A nanobody against heat shock protein HslJ from Taibaiella

The binder covers a face of HslJ made of glycine-rich strands and neighboring loops, which carry basic and hydrophobic side chains. All structures and outcomes here are computed, and none has been tested experimentally.

Target sequence: MRYLLVLSLFALASCSATRQTGKSADTAAKASLKGTVWTLSRIPGTEMEKTRKPVTILLSDTSARYGGYGGCNGYGGDYVLNGDSLKLGEVLATMMACKPGSHTENNFFKALRETNMYQISGDKLLLKNGNTTLAELTRSKKD

Starting nanobody: QVQLVESGGGLVQPGRSLRLSCAASGYTISNKIMAWYRQAPGKQRELVASINWLGITDYADSVKGRFTISRDNGKNTVYLQMNSLKPEDTAVYYCNVVGTNYWGQGTQVTVSS

Backbone model:
């Protein structure tokens, strides 16, 4: 489903010693928005406290739903995706009281609610409102 | 008509196990976040465990390592396996579809010698 096999036979065979400087090897595995677990790296303008486990989002590639761990509560909702346009709608979360002084979950949920676009560059996902970056996430590795 | 029915509660001695079930009818839970809450006498209702539609789970610190939430979408049912039960686990346990007012009636768990 998310593997578009682009068999681009670069003429590596020509091997004219023209090195593409690791270009093809470095970019062989591009992350797709859906079906990838993303771990929150930064919310611009805020500091993030340590959480019990990484803050994550996964957008399903088989339905229009997303979910993850918000820093305190589990959460989810429905998304609408059209090209680079992304709406995450209402964030539904469990009702655990978070630690006093923690801010990450509230800031992250606010970023989700305000998202209207996204951008992926390599292993990085930017959730955006127009040109403003609301959250930066990194592709998670399965541990 | 949406209905969540909890079962599997009872009176057990400390250190024993119970398995709670929450069967949903009139509502498909396969794409929902499901949660178990509990309420002890004189206390506020508290979250125990949650599981989302991807199978990602979370637990209250007081039960982590002892309780396991799971789901069987084919049976439209969520489970809570409760091991190493302690007297402080005594409560009415409720199942909830997160983000809705759909709650079960509750099932009593009493842990006492």
């Amino acid at each position: 489903m998310r593997y578009l096999l682009v068999l681009s036979l670069f003429a590596l065979a020509s091997c004219s010693a023209t090195r593409q400087t690791g270009k093809s090897a470095d970019t062989a595995a591009k992350a797709s928005l859906k079906g990838t677990v993303w771990t929150l790296s930064r919310i611009p303008g805020t500091e993030m406290e340590k959480t019990r486990k990484p803050v994550t989002i996964l957008l399903s590639d088989t339905s229009a739903r997303y979910g993850g761990y918000g820093g305190c509560n589990g959460y989810g909702g429905d998304y609408v995706l059209n090209g680079d346009s992304l709406k995450l709608g209402e964030v539904l979360a469990t009702m655990m009281a978070c630690k006093p002084g923690s801010h990450t979950e509230n800031n992250f949920f606010k970023a989700l609610r305000e998202t209207n676009m996204y951008q992926i560059s390599g292993d990085k996902l930017l959730l955006k409102n127009g040109n403003t970056t609301l959250a930066e996430l990194t592709r998670s590795k399965k541990d | 008509q949406v209905q969540l029915v909890e079962s599997g509660g009872g009176l057990v001695q400390p250190g024993r196990s119970l398995r709670l079930s929450c069967a949903a009818s009139g509502y498909t839970i396969s794409n929902k976040i499901m949660a178990w809450y509990r309420q002890a006498p004189g206390k506020q209702r508290e979250l125990v465990a949650s599981i989302n539609w991807l199978g990602i789970t979370d637990y209250a610190d007081s039960v982590k390592g002892r309780f396991t939430i799971s789901r069987d979408n084919g049976k439209n049912t969520v489970y809570l396996q409760m091991n190493s039960l302690k007297p402080e686990d005594t409560a009415v346990y409720y199942c909830n579809v997160v983000g809705t007012n759909y709650w079960g009636q509750g099932t009593q768990v009493t842990v006492s010698s």

Residues are numbered sequentially along each chain, not by an antibody scheme. Mutations are always in the binder, and each design is built on the incumbent, the best design so far.

1. Asn31Arg, Asn52Val and Gly99Arg replace a residue with a backbone hydrogen bond to target Arg65 and two that graze target Gly68 and Leu92. The variant is predicted to associate about as readily as the incumbent, which stays. The pose shifts: Val52 lies against target Gly74 and Tyr75, and Arg99 bonds to the target's Ala93 backbone. These gains may be offset by Arg31 facing the like charge of target Arg65 and by framework Tyr37 leaving target Met95.

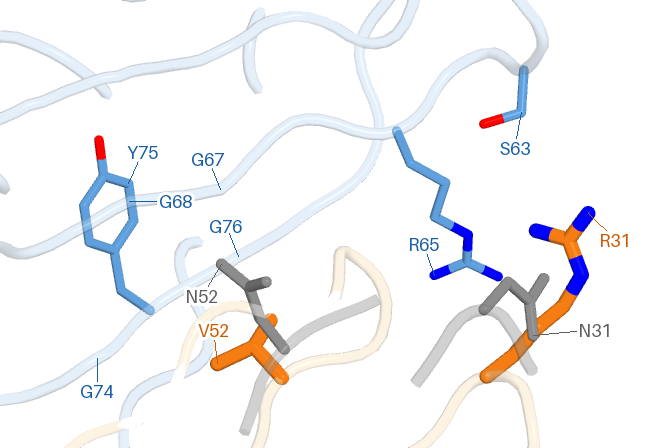
Asn31Arg and Asn52Val near target Arg65, Gly74 and Tyr75, with old side chains gray, new ones orange and target residues blue. Each close-up shows one of several predicted models, with close polar atoms joined by dashes; some don't hold up in repeat predictions, and the text doesn't count them.

2. Asp58Asn, Val98Lys and Gly99Ser alter the salt bridges to target Arg52 and Lys53, the packing on target Ala93 and Thr94, and a light touch on target Leu92. The substitutions reduce predicted affinity, and no reliable pose emerges. A charged lysine may suit the small, uncharged patch under position 98 poorly, though its effect is not isolated.

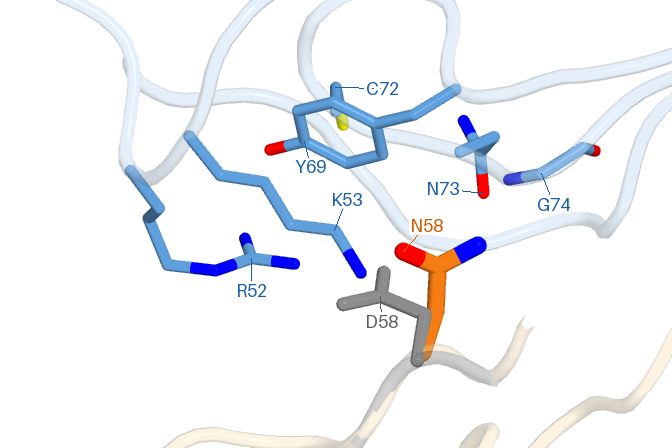
Asp58Asn laid onto the incumbent's pose, near target Arg52 and Lys53.

3. Leu54Ile, Thr57Glu and Asp58Trp change CDR2 residues that respectively rest on target Leu58, bond through the backbone to target Lys53, and pair with target Arg52 and Lys53. Affinity is estimated to be lower than the incumbent's. The binder cannot be placed with confidence, so no contacts are available to explain the loss.

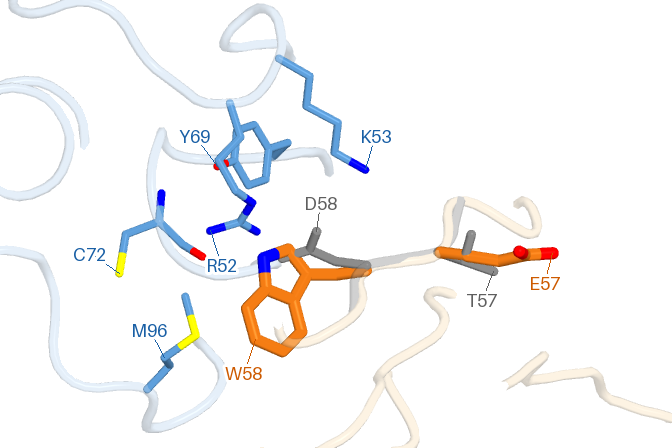
Asp58Trp and Thr57Glu laid onto the incumbent's pose, near target Arg52 and Lys53.

4. Leu54Ile and Val98Lys, at the contacts with target Leu58, Ala93 and Thr94, return with Tyr59Trp, where the tyrosine brushes target Arg52. The modelled interaction is weakened, again without a dependable pose. Both repeated mutations have now appeared in two losing designs, which casts suspicion on each without separating them.

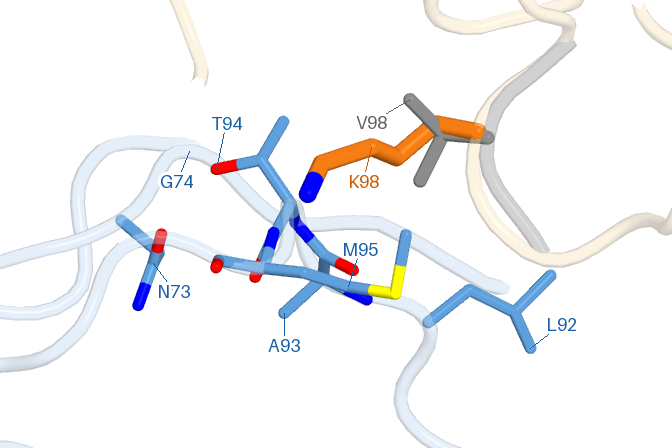
Val98Lys laid onto the incumbent's pose, near target Ala93 and Thr94.

5. Asn31Asp and Thr57Gln change residues with backbone bonds to target Arg65 and Lys53, while Trp53Phe shrinks a ring lying on target Arg65 and Tyr66. The variant is predicted to associate more readily and becomes the incumbent. Both backbone bonds persist, Phe53 also reaches target Ser60, and binder Ile33 picks up target Gly76. The smaller ring may seat better, and an acid plausibly suits the vicinity of target Arg65, although no salt bridge appears.

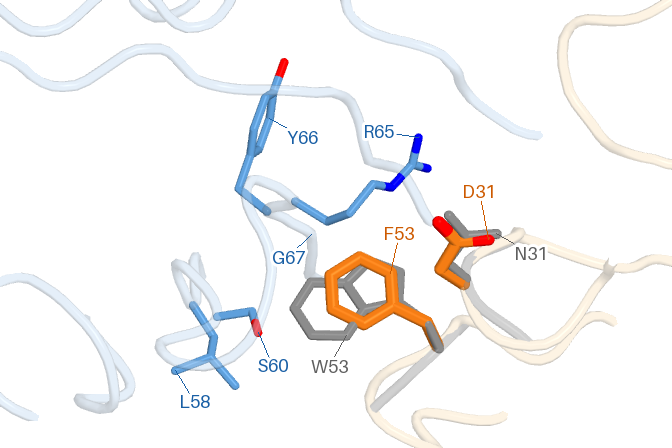
Trp53Phe and Asn31Asp near target Ser60, Arg65 and Tyr66.

6. Ser50Tyr and Ile56Trp enlarge residues that skim target Thr94 and Gly68, and Asp58Tyr replaces the salt-bridge partner of target Arg52. The substitutions are roughly neutral for predicted affinity and are not kept. Tyr50 bonds to the target's Gly74 backbone, Trp56 covers target Val37, Leu58 and Gly68, and Tyr58 hydrogen-bonds to target Arg52. The added packing may only repay the lost salt bridge and the contacts that binder Ile33 and Leu47 give up.

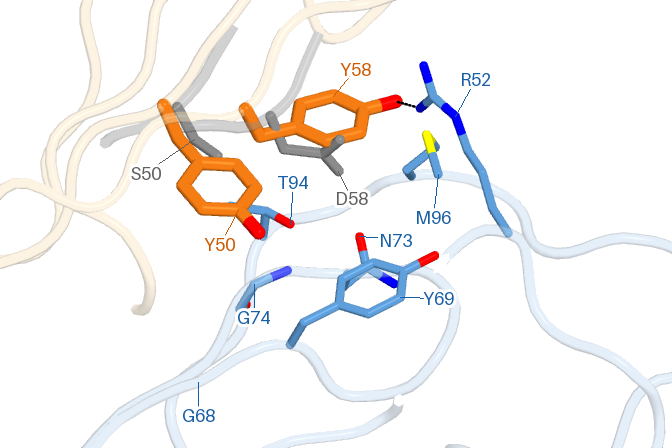
Asp58Tyr and Ser50Tyr near target Arg52, Gly74, Thr94 and Met96.

7. Lys32Tyr removes a positive charge near target Arg65, Ile33Phe enlarges a residue lying on target Tyr75 and Gly76, and Gln57Thr restores the original residue at the backbone bond to target Lys53. Affinity is estimated to be far higher, making this the incumbent. Phe33 spans target Gly74, Tyr75, Leu92 and Thr94, while Tyr32 has no lasting contact and Thr57 only grazes target Lys53. Binder Asn52 now bonds to the target's Tyr75 backbone, and Phe53 moves onto target Gly76 and Gly77. Glycines leave the strand exposed to flat rings, so better packing and relief of repulsion probably both help.

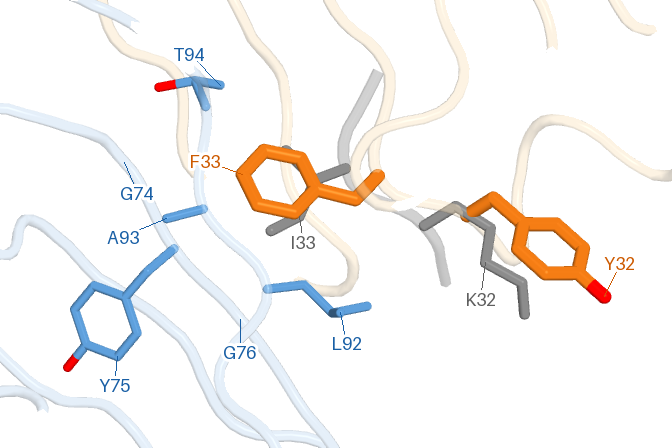
Ile33Phe and Lys32Tyr with target Gly74, Tyr75, Leu92 and Thr94.

8. Leu54Gln makes polar a residue nestled against target Leu58, Arg65 and Tyr66, and Gly99Trp adds bulk where glycine scarcely meets target Leu92. The modelled interaction is greatly weakened, and the pose becomes uncertain. Lost hydrophobic packing at 54 or crowding at 99 could be responsible.

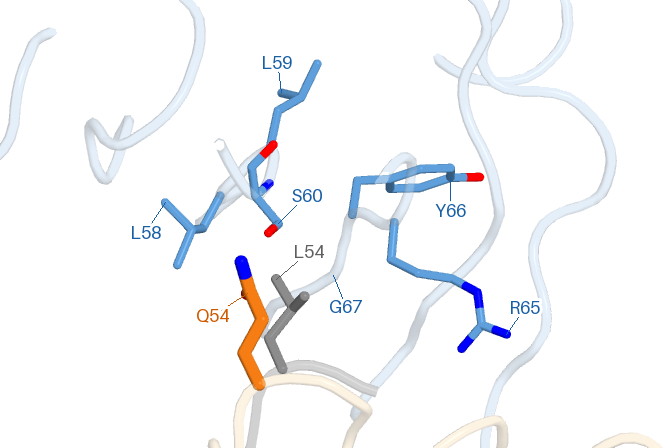
Leu54Gln laid onto the incumbent's pose, near target Leu58, Arg65 and Tyr66.

9. Ser50Arg, Phe53Leu and Ile56Leu alter a light contact with target Thr94, the ring over target Arg65, Gly76, Gly77 and Leu92, and the packing on target Leu58. The variant is predicted to associate far less readily than the incumbent and has no trustworthy pose. Leucine may not cover the glycines as a ring does, and arginine may be hard to accommodate at 50.

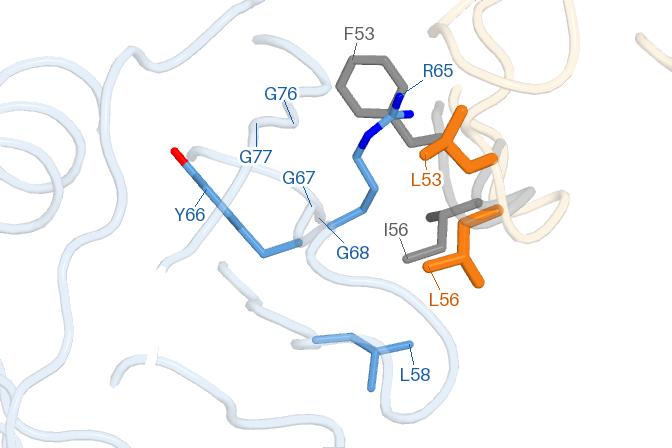
Phe53Leu and Ile56Leu laid onto the incumbent's pose, near target Leu58, Arg65, Gly76 and Gly77.

10. Asp58Asn neutralizes a residue that pairs with target Arg52 and Lys53 and rests on target Tyr69. Tyr59Phe removes the hydroxyl from one whose backbone bonds to target Arg52. The substitutions enhance predicted affinity and are carried forward. Asn58 stays on target Tyr69 and hydrogen-bonds to target Arg52 and the target's Cys72 backbone, while Phe59 keeps its backbone bond. An amide both donates and accepts hydrogen bonds, which may outweigh the lost charge. Design 2's loss therefore probably came from its other mutations or its different background.

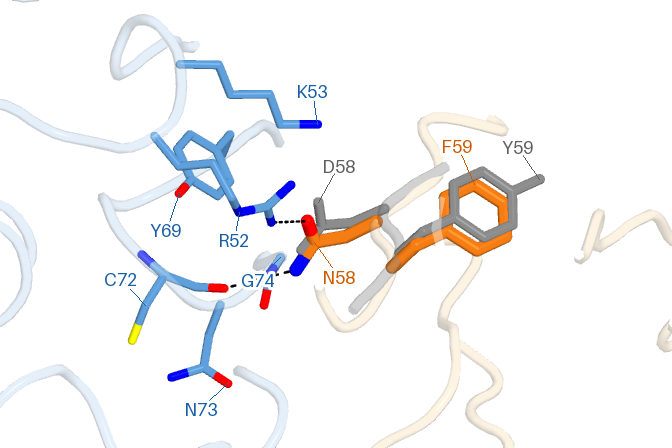
Asp58Asn and Tyr59Phe near target Arg52, Tyr69 and Cys72.

11. Phe33Leu and Phe53Asn remove the rings covering target Gly74 to Gly77, and Val98Ile lengthens a residue on target Leu92, Ala93 and Thr94. Affinity is estimated to be far below the incumbent's. The pose shifts, Leu33 retains only target Thr94, and Asn53 and Ile98 make just glancing contacts. Bonds from binder Asp31 and Tyr37 also disappear, suggesting that this central packing holds the outer contacts in place.

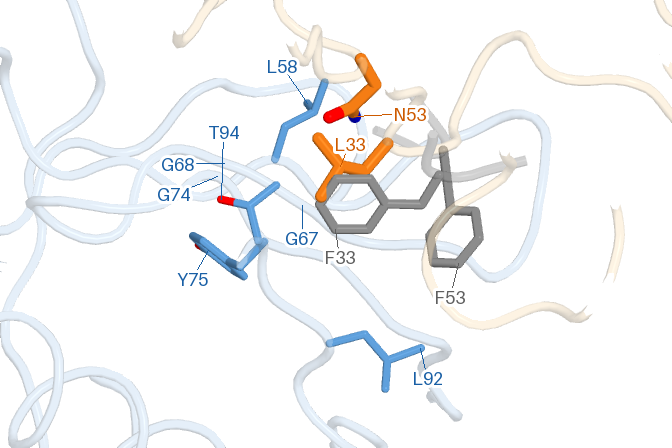
Phe33Leu and Phe53Asn near target Gly68, Gly74, Tyr75 and Thr94.

12. Ser30Thr changes a residue with no stable contact, Leu54Phe enlarges the one on target Leu58, Arg65 and Tyr66, and Phe59Tyr restores the hydroxyl at the residue whose backbone bonds to target Arg52. The modelled interaction is weakened. Phe54 adds target Ser60 and Gly67, but Tyr59 loses its bond, binder Phe33 and Phe53 leave target Leu92, and binder Asn52 releases target Tyr75. The larger ring may gain local contact by unseating the center.

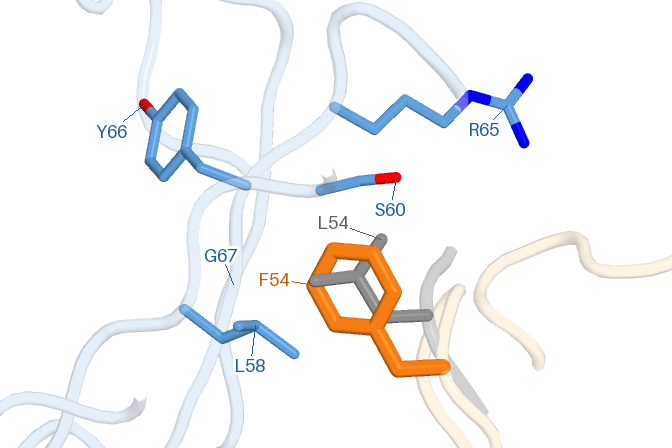
Leu54Phe near target Leu58, Ser60, Arg65, Tyr66 and Gly67.

13. Phe33Tyr, Asn52Trp and Phe53Ser alter both rings on the target's glycine-rich strand and the residue bonded to its Tyr75 backbone. The variant is predicted to associate far less readily than the incumbent, with no credible pose. Serine offers little packing and tryptophan probably disrupts the bond, so the loss says little about tyrosine at 33 alone.

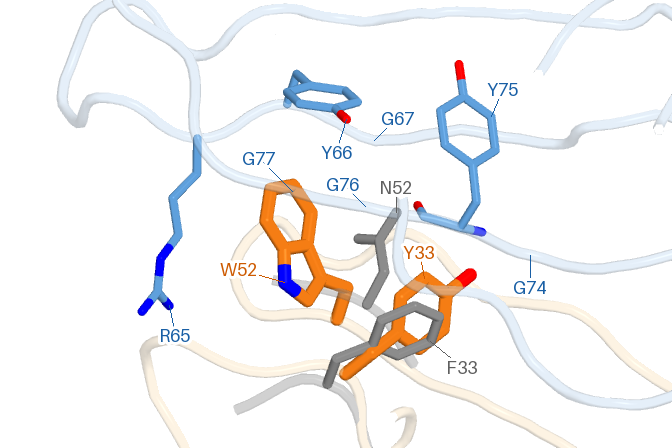
Phe33Tyr and Asn52Trp laid onto the incumbent's pose, near target Gly74, Tyr75 and Gly76.

14. Ser50Ala trims a residue grazing target Thr94, Asn58Ser shortens the link to target Arg52, Tyr69 and Cys72, and Phe59Arg replaces the residue whose backbone bonds to target Arg52. The substitutions sharply reduce predicted affinity. Ala50 behaves much as serine did, but Ser58 merely brushes target Gly74 and Arg59 holds no steady contact. Serine is probably too short for the amide's bonds, and target Arg52 may repel the new arginine.

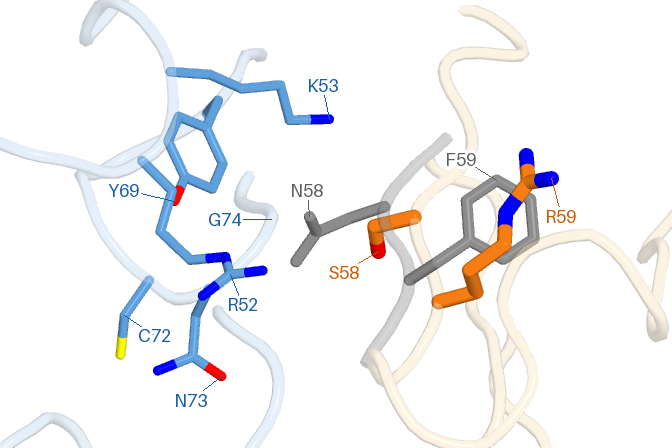
Asn58Ser and Phe59Arg near target Arg52, Tyr69, Cys72 and Gly74.

15. Phe33Val shrinks the ring spanning target Gly74, Tyr75 and Leu92 to Thr94, Ser50Phe adds a ring beside target Thr94, and Phe59Leu changes the residue bonded to target Arg52. Affinity is estimated to be far lower than the incumbent's. The binder adopts a different pose, with Val33 on target Gly68, Phe50 on target Tyr69, Asn73, Gly74 and Met96, and Leu59 just reaching target Met96. A ring at 50 apparently cannot stand in for the one at 33.

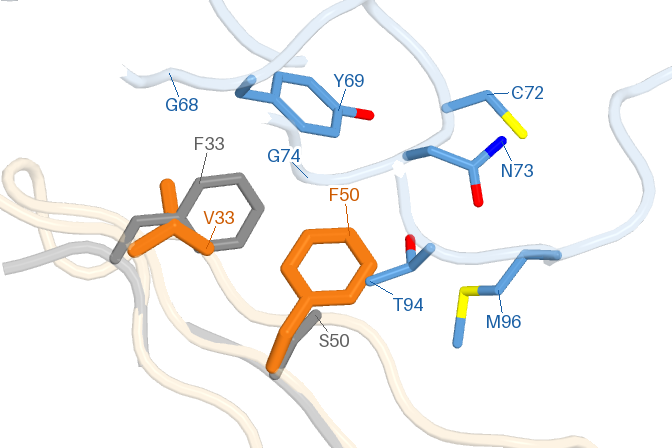
Phe33Val and Ser50Phe, with the old binder laid onto the new pose, near target Gly68, Tyr69, Gly74 and Met96.

The best overall is design 10, with a confidently modelled interface and predicted affinity far above that of the start. It carries Asn31Asp, Lys32Tyr, Ile33Phe, Trp53Phe, Asp58Asn and Tyr59Phe.

Final sequence: QVQLVESGGGLVQPGRSLRLSCAASGYTISDYFMAWYRQAPGKQRELVASINFLGITNFADSVKGRFTISRDNGKNTVYLQMNSLKPEDTAVYYCNVVGTNYWGQGTQVTVSS

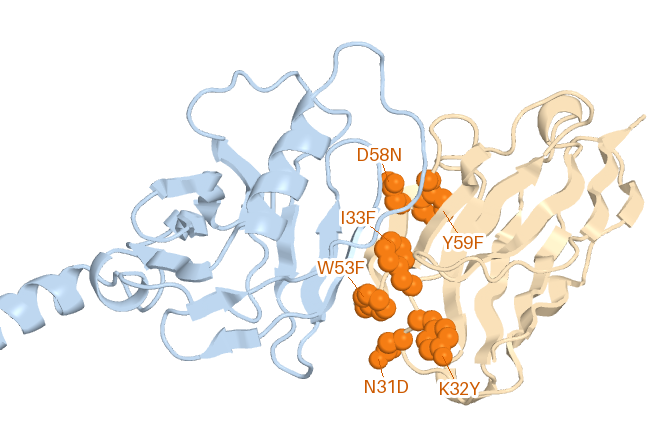
The whole final complex, with the target pale blue, the binder pale orange and side chains that differ from the start as orange spheres.

Because mutations always come in groups, preferences at single positions are inferences. The predictions favor phenylalanines at binder positions 33 and 53, covering target Gly74 to Gly77 and Leu92. Beside them, they favor moderately sized hydrophobic residues: Leu54 and Ile56 on target Leu58, and Val98 on target Leu92 to Thr94. Asn52 and Asn58 supply amides for the target's backbone, while Phe59 and Asp61 hold target Arg52 by a backbone bond and a salt bridge. Framework Tyr37 and Leu47 engage target Thr94 to Met96, and near target Arg65 the preference is for an acid at 31 and a neutral residue at 32.

The predictions argue against smaller or polar replacements for the two central rings, lysine at 98, serine at 58, arginine at 59 and any tested replacement of Leu54. Extra bulk brings no predicted gain where it comes at the cost of existing contacts.